# Reshaping an antibody interface with ArsR

The starting design is an antibody Fv modelled against the regulatory protein ArsR from Lunatibacter salilacus.

Target sequence: MRLTRFNLSIGTQLMKALGDEARLRVLNLLINRGPMTISDLEHILDFTQTKTSRHVTYLKNSGMLTFQKLDQWVIYMIKDEVYEVINRFIDFVEKDATLKNDLEVYETLHTNRELAKNKISAHRWQQLRNI

Starting design: VH: QVQLQQSGAELMNPGASVKISCKSTGYYSTINIIEWVKQRPGHGLEWMGEIFLRLGVVNHNEKFKGKAIFTADASSNTAYMELSSLTSEDSAVYYCARFVPYGGKIATYWGQGTLVTVSA VL: DVLMTQTPLSLPVSLGDQASISCRSSQTLLNDNGNNLLEWYLQKPGQSPKLLIYKASNRASGVPDRVSGSGSGTDFTLKISRVEAEDLGVYYCFQTLELPYTFGGGTKLEIK

Predicted starting complex, target first:
Amino acid sequence: MRLTRFNLSIGTQLMKALGDEARLRVLNLLINRGPMTISDLEHILDFTQTKTSRHVTYLKNSGMLTFQKLDQWVIYMIKDEVYEVINRFIDFVEKDATLKNDLEVYETLHTNRELAKNKISAHRWQQLRNI
Amino acid sequence: QVQLQQSGAELMNPGASVKISCKSTGYYSTINIIEWVKQRPGHGLEWMGEIFLRLGVVNHNEKFKGKAIFTADASSNTAYMELSSLTSEDSAVYYCARFVPYGGKIATYWGQGTLVTVSA
Amino acid sequence: DVLMTQTPLSLPVSLGDQASISCRSSQTLLNDNGNNLLEWYLQKPGQSPKLLIYKASNRASGVPDRVSGSGSGTDFTLKISRVEAEDLGVYYCFQTLELPYTFGGGTKLEIK
Repeated sequence: MRLTRFNLSIGTQLMKALGDEARLRVLNLLINRGPMTISDLEHILDFTQTKTSRHVTYLKNSGMLTFQKLDQWVIYMIKDEVYEVINRFIDFVEKDATLKNDLEVYETLHTNRELAKNKISAHRWQQLRNI
Repeated sequence: QVQLQQSGAELMNPGASVKISCKSTGYYSTINIIEWVKQRPGHGLEWMGEIFLRLGVVNHNEKFKGKAIFTADASSNTAYMELSSLTSEDSAVYYCARFVPYGGKIATYWGQGTLVTVSA
Repeated sequence: DVLMTQTPLSLPVSLGDQASISCRSSQTLLNDNGNNLLEWYLQKPGQSPKLLIYKASNRASGVPDRVSGSGSGTDFTLKISRVEAEDLGVYYCFQTLELPYTFGGGTKLEIK
């Protein structure tokens, strides 16, 4: 496991992607709670579908997220190449009250089986093994 | 540097239960899977099952369903395997291994193994 | 379950020899993405297994060029071009296409 070396242009693009509170909230959930759907993110963050889709699409197009289809679900996750950079940045802000609250909302919804990711069978999750 | 540290050797009576821990340290990715592998003396390796550390999702080898239970504490990056109703056939070294897919590549890290001995 | 058959069970060699180990699966290991989900591990005495090859032919980090994997579908081969003392131990193939994942029976590479 190694960080990909980035040139100045790619590094700047990553910093721009990190420079938005909504996108940091998305990244914090994906780092700390694993892959999930856009509908999961909008329910946890209390974003509109349009706002959620815009920020997830920005992160995907900037090279920070990838996705996998599991049955009818589209599961988003952080690309391995940028994982270490994102994780280190999230560590700097981990004590933020909004970020902590987002994780608590996740735990409540997940425990109550209200997330789309709760509906994916255990067998289907193994497909992530081979991305 | 990724490392897996397993709990120490166990000497057990038949019919008892034992819980083995596997603590993962070092760098992480979004997908972290802990595999459990059994190796009896004079036998090869046998896959027991896996847990997705952050998700808590478990896949069992049906042969070990009812014998082994897999759990995790994601906040401490520790996976557990509990073996129940121990018999002499459960005497083995048990390994945990961390599987990390990234960028089309695979990284796999192994614990040192935990010897479980069940008295006859 | 996918049956994994390794041959030979024991492979005595002299240092510097070429070694070749076969692994056959009871069904194809080729997934929908065109990858063969076959791994090779080496276990030295008293040690944990170490990944050598993944996806049939890709060397893991730190594995020397003299170790190579080939094959597709149901027939796979591990080759060591010039055996060194550090190559001695038991080699296992391992499939991850179908649950439950299964190991081959092992091949012991040892000095004549």

Numbering runs sequentially along each chain, without an antibody scheme. All structures and outcomes here are computed predictions, untested by experiment.

The Fv surrounds target R129. Heavy-chain E35 and E50 form salt bridges with it, while heavy-chain I33, F99 and P101 and light-chain T96 and Y101 enclose it. Heavy-chain F52, L55 and V57 cover target W125, and the first heavy-chain loop reaches target M1, Y83 and E84. Each variant is compared with the reference, the best design so far.

## Heavy-chain E50S and V57T

Heavy-chain E50 pairs with target R129, and V57 rests on target A122 and W125. Replacing both is expected to help, and this variant becomes the reference. S50 hydrogen-bonds to target Q126, while T57 only grazes its neighbours. Light-chain E39 now pairs with target R129, perhaps compensating for the lost acid.

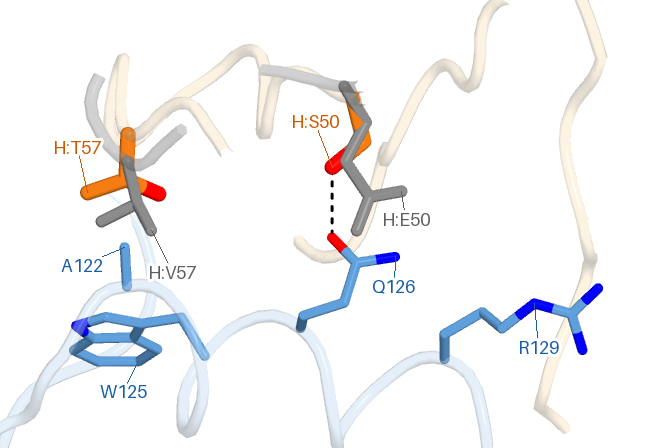
Heavy-chain E50S and V57T (old side chains gray, new orange) are shown with target A122, W125, Q126 and R129 (blue). Here and below, any dashes link polar atoms that lie close in one sampled model; the discussion ignores those that don't recur across predictions.

## Heavy-chain S29A and N59W; light-chain E39Q and T96Q

Heavy-chain S29 hydrogen-bonds to target D80, and N59 to the backbone of target A122 and H123. Light-chain E39 and T96 engage target R129, with T96 also bonding to target N130. The set is expected to hurt greatly. No reliable pose emerges, possibly because several polar anchors change at once.

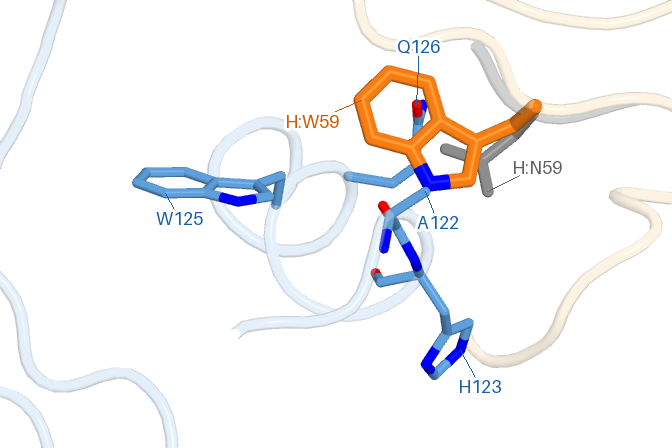
Heavy-chain N59W is laid onto the earlier pose beside target A122, H123, W125 and Q126.

## Heavy-chain Y27F, Y28F and T57V

Heavy-chain Y27 hydrogen-bonds to target D80, Y28 lies against target Y83 and E84, and T57 skims target A122 and W125. These replacements are expected to help and are carried forward. F27 makes only faint contact, F28 keeps target Y83, and V57 regains its packing. Heavy-chain T30 gains target P35, M77 and a hydrogen bond to the I78 backbone. Either loop could supply the benefit.

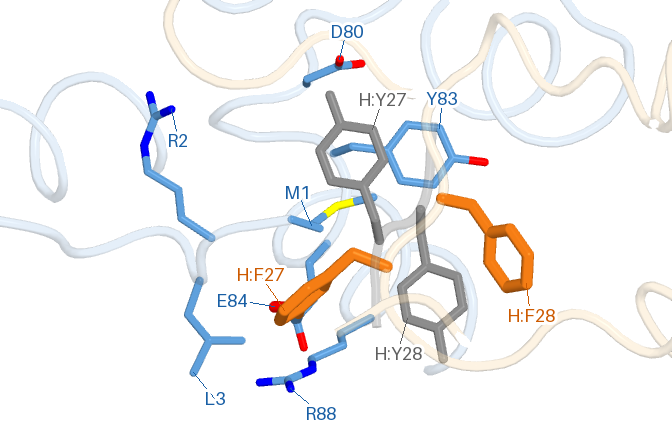
Heavy-chain Y27F and Y28F appear with target M1, D80, Y83 and E84.

## Heavy-chain F27W; light-chain D32S and L37I

Heavy-chain F27 brushes target M1, R2 and E84. Light-chain D32 has no steady partner, and L37 meets target N130. The combination is expected to hurt. Neither W27 nor S32 holds a contact, I37 loosens, and heavy-chain F52 loses target P35, suggesting poorer packing.

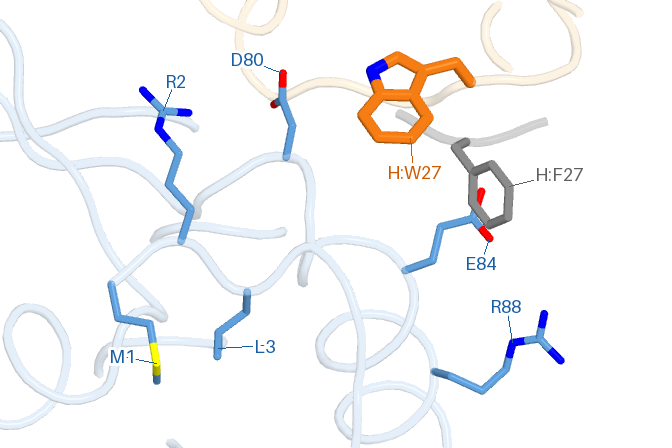
Heavy-chain F27W is drawn with target M1, R2 and E84.

## Heavy-chain F27Y and F52W

Heavy-chain F27 is loosely engaged, whereas F52 sits against target P35, W125 and L128. Little change is expected, so the reference stays. Y27 hydrogen-bonds to target D80 and W52 keeps all three partners, but heavy-chain I33 loses target R129, perhaps offsetting any gain.

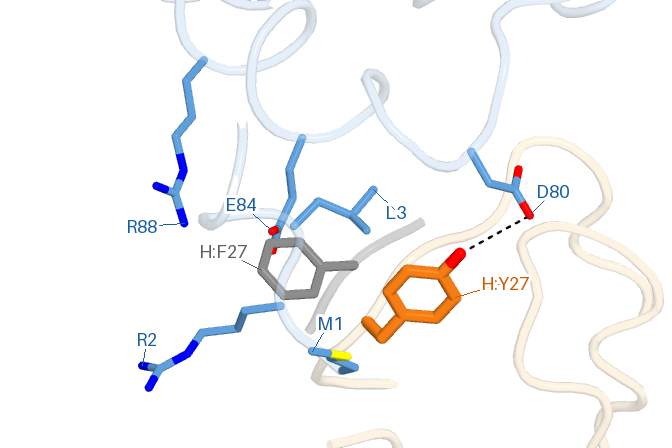
Heavy-chain F27Y appears with target M1, D80 and E84.

## Heavy-chain F27N, V57W, V58Y and G103Q

Of these heavy-chain residues, only V57 makes substantial contact, with target A122 and W125. The replacements are expected to hurt badly. W57 keeps those partners and the others merely graze the target, while heavy-chain T30 loses target P35, M77 and I78. The added bulk may unsettle the neighbouring loop.

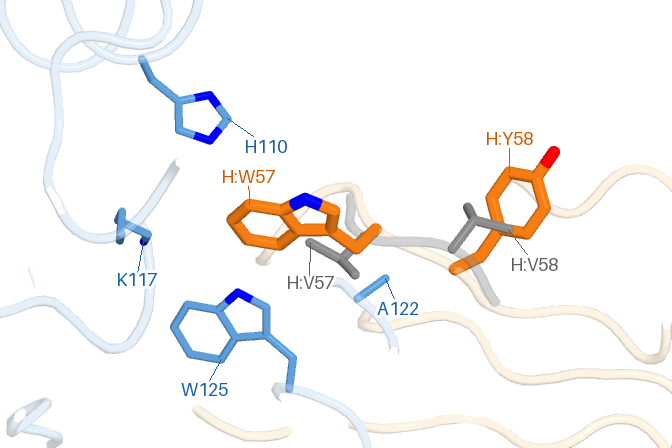
Heavy-chain V57W and V58Y are shown with target H110, K117, A122 and W125.

## Heavy-chain T30M, I31Q and E35Q; light-chain T96L

Heavy-chain T30 bonds to the target I78 backbone, and heavy-chain I31 contacts target M77, L128 and I131. Heavy-chain E35 and light-chain T96 both engage target R129. This variant is expected to hurt severely. It cannot be placed confidently, plausibly because a salt bridge and a hydrophobic contact are disturbed together.

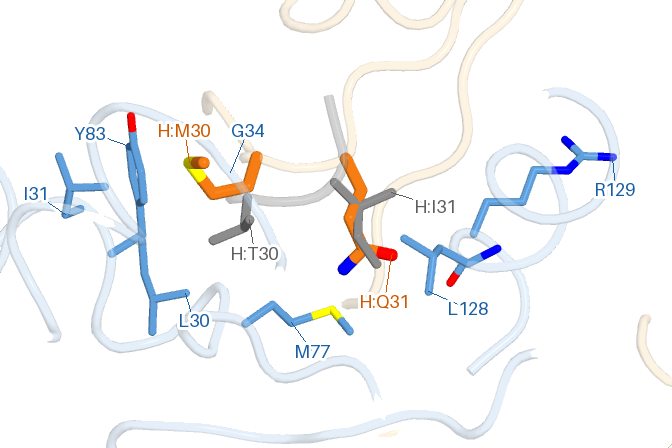
Heavy-chain T30M and I31Q appear with target G34, M77, Y83 and L128.

## Heavy-chain S29G; light-chain L99K

Heavy-chain S29 lightly touches target D80 and Y83, and light-chain L99 leans on target H123. The pair is expected to hurt greatly, leaving no dependable pose. Glycine may loosen its loop, and lysine may fit poorly near basic target residues.

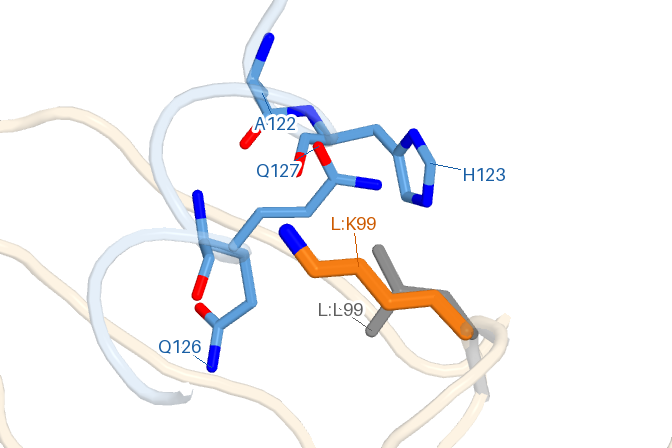
Light-chain L99K is laid onto the earlier pose beside target H123 and Q126.

## Heavy-chain F52G and G103N

Heavy-chain F52 covers target P35, W125 and L128, while G103 lacks steady contact. Changing them is expected to hurt. Neither new residue engages the target, and heavy-chain I33 loses target R129. Removing the aromatic ring is the likeliest cause.

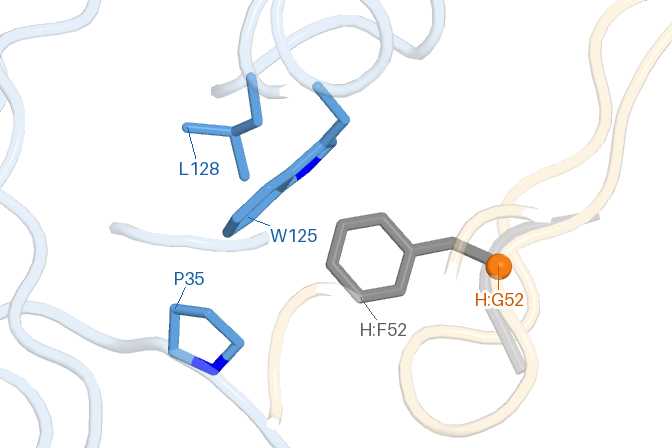
Heavy-chain F52G is drawn with target P35, W125 and L128.

## Heavy-chain T30N, L55Y and F99L

Heavy-chain T30 contacts target G34, P35, M77 and I78; L55 meets target W125, and F99 target R129. Together the replacements are expected to hurt. N30 keeps the backbone bond and Y55 spreads onto target G34 and P35, but L99 scarcely reaches the arginine. Losing an aromatic face against that cation may contribute.

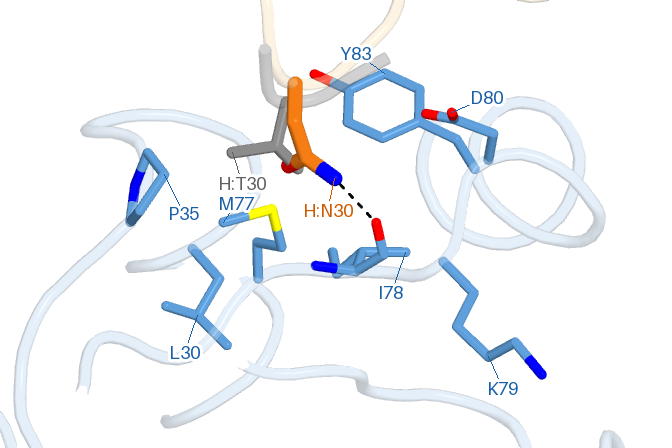
Heavy-chain T30N appears with target P35, M77, I78 and Y83.

## Heavy-chain F27W, S50E and T108I; light-chain D32S

Heavy-chain F27 brushes the target's N-terminus, and S50 hydrogen-bonds to target Q126. Heavy-chain T108 and light-chain D32 have no steady contacts. This set is expected to help and becomes the reference.

W27 rests on target M1, and E50 restores its salt bridge to target R129. Heavy-chain R54 gains hydrogen bonds to target Y83 and the target I31 backbone. These polar gains may explain the benefit, although no replacement is isolated. F27W and D32S also appeared in an unfavourable variant, so the accompanying changes matter.

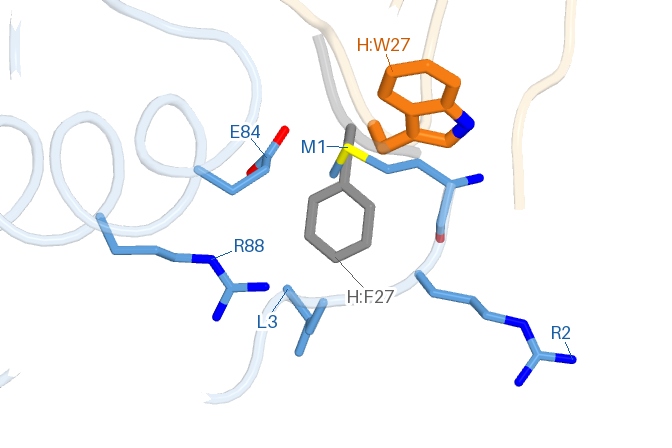
Heavy-chain F27W is shown with target M1, R2 and E84.

## Heavy-chain E35Y and G104Y

Heavy-chain E35 pairs with target R129, and G104 grazes target I131. The two tyrosines are expected to hurt badly. Y35 still touches and hydrogen-bonds to the arginine, while Y104 finds no steady partner. A neutral hydrogen bond probably substitutes poorly for charge pairing.

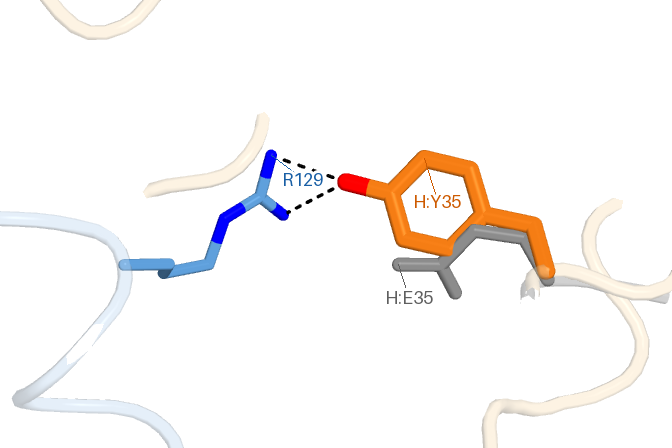
Heavy-chain E35Y is drawn with target R129.

## Light-chain N31F, L99Y and Y101F

Light-chain N31 skims target N130, L99 contacts target H123 and Q126, and Y101 flanks target R129. The expected effect is roughly neutral, and the reference stands. F31 settles against target N130, while Y99 and F101 retain the earlier partners, suggesting that the Y101 hydroxyl is dispensable.

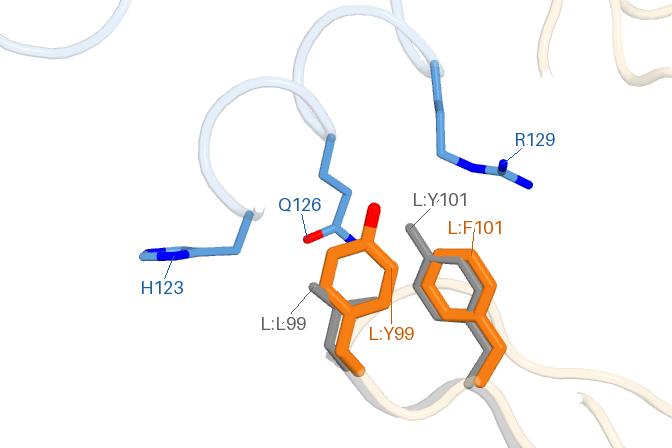
Light-chain L99Y and Y101F appear with target H123, Q126 and R129.

## Heavy-chain E50W; light-chain L37M and Y101H

Heavy-chain E50 and light-chain Y101 hold target R129, and light-chain L37 brushes target N130. This combination is expected to hurt severely. The pose shifts: W50 meets target Q126, H101 hardly touches the arginine, and heavy-chain R54 loses both hydrogen bonds. Since serine was accommodated at position 50, bulk may matter more there than lost charge.

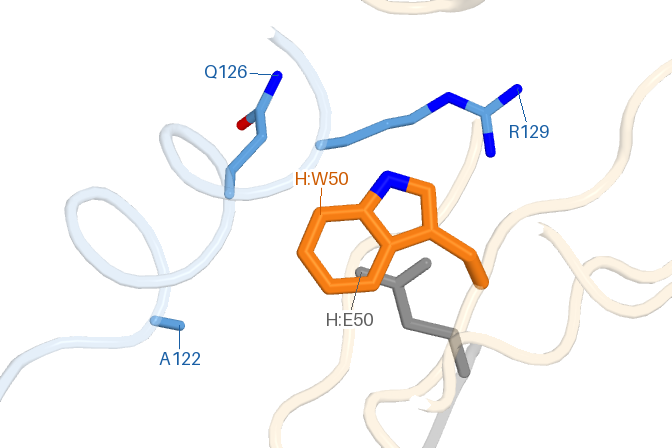
Heavy-chain E50W is shown with target A122, Q126 and R129.

## Heavy-chain F28Y, T30N and F99Y; light-chain S32D

The heavy-chain F28 backbone bonds to target E84, T30 engages target M77 and I78, and F99 flanks target R129. Light-chain S32 has no steady partner. The variant is expected to hurt. Y99 adds a bond to the arginine's backbone and N30 reaches target Y83, but Y28 loses its bond and heavy-chain R54 releases target Y83. These losses may outweigh the gains.

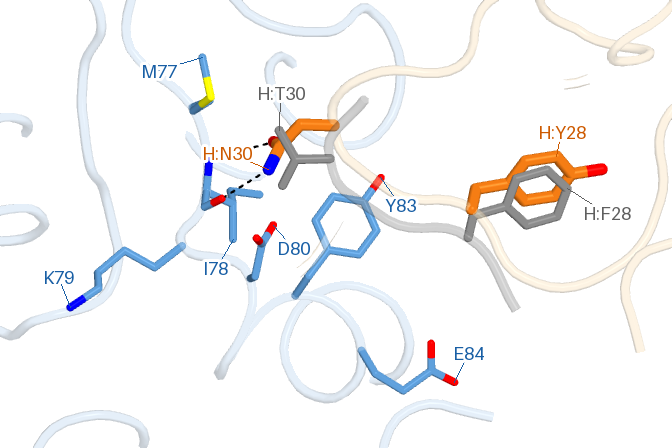
Heavy-chain T30N and F28Y appear with target M77, I78, Y83 and E84.

## Heavy-chain T30N, L55Y and V58T

Heavy-chain T30 engages target M77 and I78, L55 covers target G34, P35 and W125, and V58 grazes target A122. Replacing them is expected to hurt. Y55 and T58 keep the same partners. N30 again meets target Y83 as heavy-chain R54 loses it, hinting at competition for that residue.

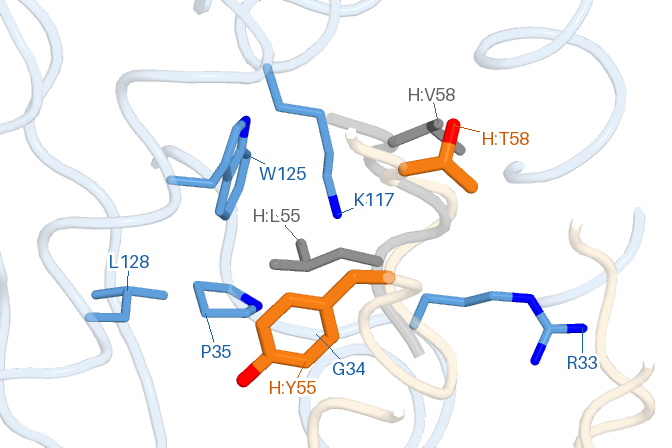
Heavy-chain L55Y and V58T are drawn with target G34, P35 and W125.

## Heavy-chain W27Y, L55W and Y102L; light-chain Y101L

Heavy-chain W27 touches target M1, L55 the patch around target W125, and Y102 target D80. Light-chain Y101 flanks target R129. These changes are expected to hurt. Y27 and L102 move to target R2, and W55 adds target M77 and L128. However, light-chain L101 only grazes the arginine and heavy-chain E50 loses its salt bridge, probably costing more than the extra packing provides.

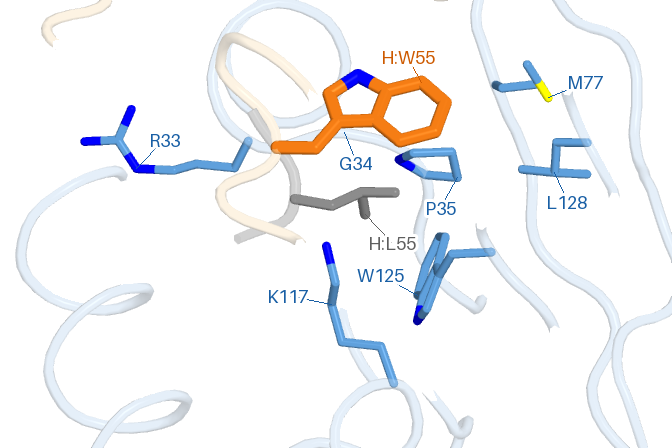
Heavy-chain L55W appears with target G34, P35, M77, W125 and L128.

## The resulting design

The best design is the variant that introduced heavy-chain F27W, S50E and T108I with light-chain D32S. Its net changes from the start are heavy-chain Y27W, Y28F and T108I and light-chain D32S, which together are expected to help greatly.

Final design: VH: QVQLQQSGAELMNPGASVKISCKSTGWFSTINIIEWVKQRPGHGLEWMGEIFLRLGVVNHNEKFKGKAIFTADASSNTAYMELSSLTSEDSAVYYCARFVPYGGKIAIYWGQGTLVTVSA VL: DVLMTQTPLSLPVSLGDQASISCRSSQTLLNSNGNNLLEWYLQKPGQSPKLLIYKASNRASGVPDRVSGSGSGTDFTLKISRVEAEDLGVYYCFQTLELPYTFGGGTKLEIK

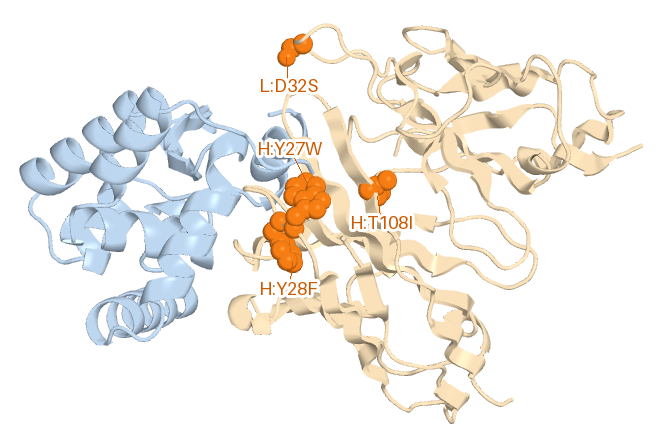
The final complex shows the target in pale blue and the binder in pale orange, with side chains that differ from the start as orange spheres.

## What this target wants

The predictions favor an acidic, aromatic pocket around target R129: glutamate at heavy-chain 35, phenylalanine at heavy-chain 99, and tyrosine or phenylalanine at light-chain 101. Heavy-chain 50 suits glutamate, though serine is accommodated when light-chain E39 pairs with the arginine.

Around target W125, they favor an aromatic residue at heavy-chain 52 and medium-sized hydrophobic residues at 55 and 57. Heavy-chain T30 and R54 supply hydrogen bonds to target I78, I31 and Y83, while leucine or tyrosine at light-chain 99 covers target H123.

The predictions disfavor variants that neutralize heavy-chain E35, strip the ring from heavy-chain F52, replace heavy-chain T30, enlarge heavy-chain 50, 55 or 57 to an aromatic residue, or put lysine at light-chain 99. Because every variant combines replacements, these preferences remain inferences.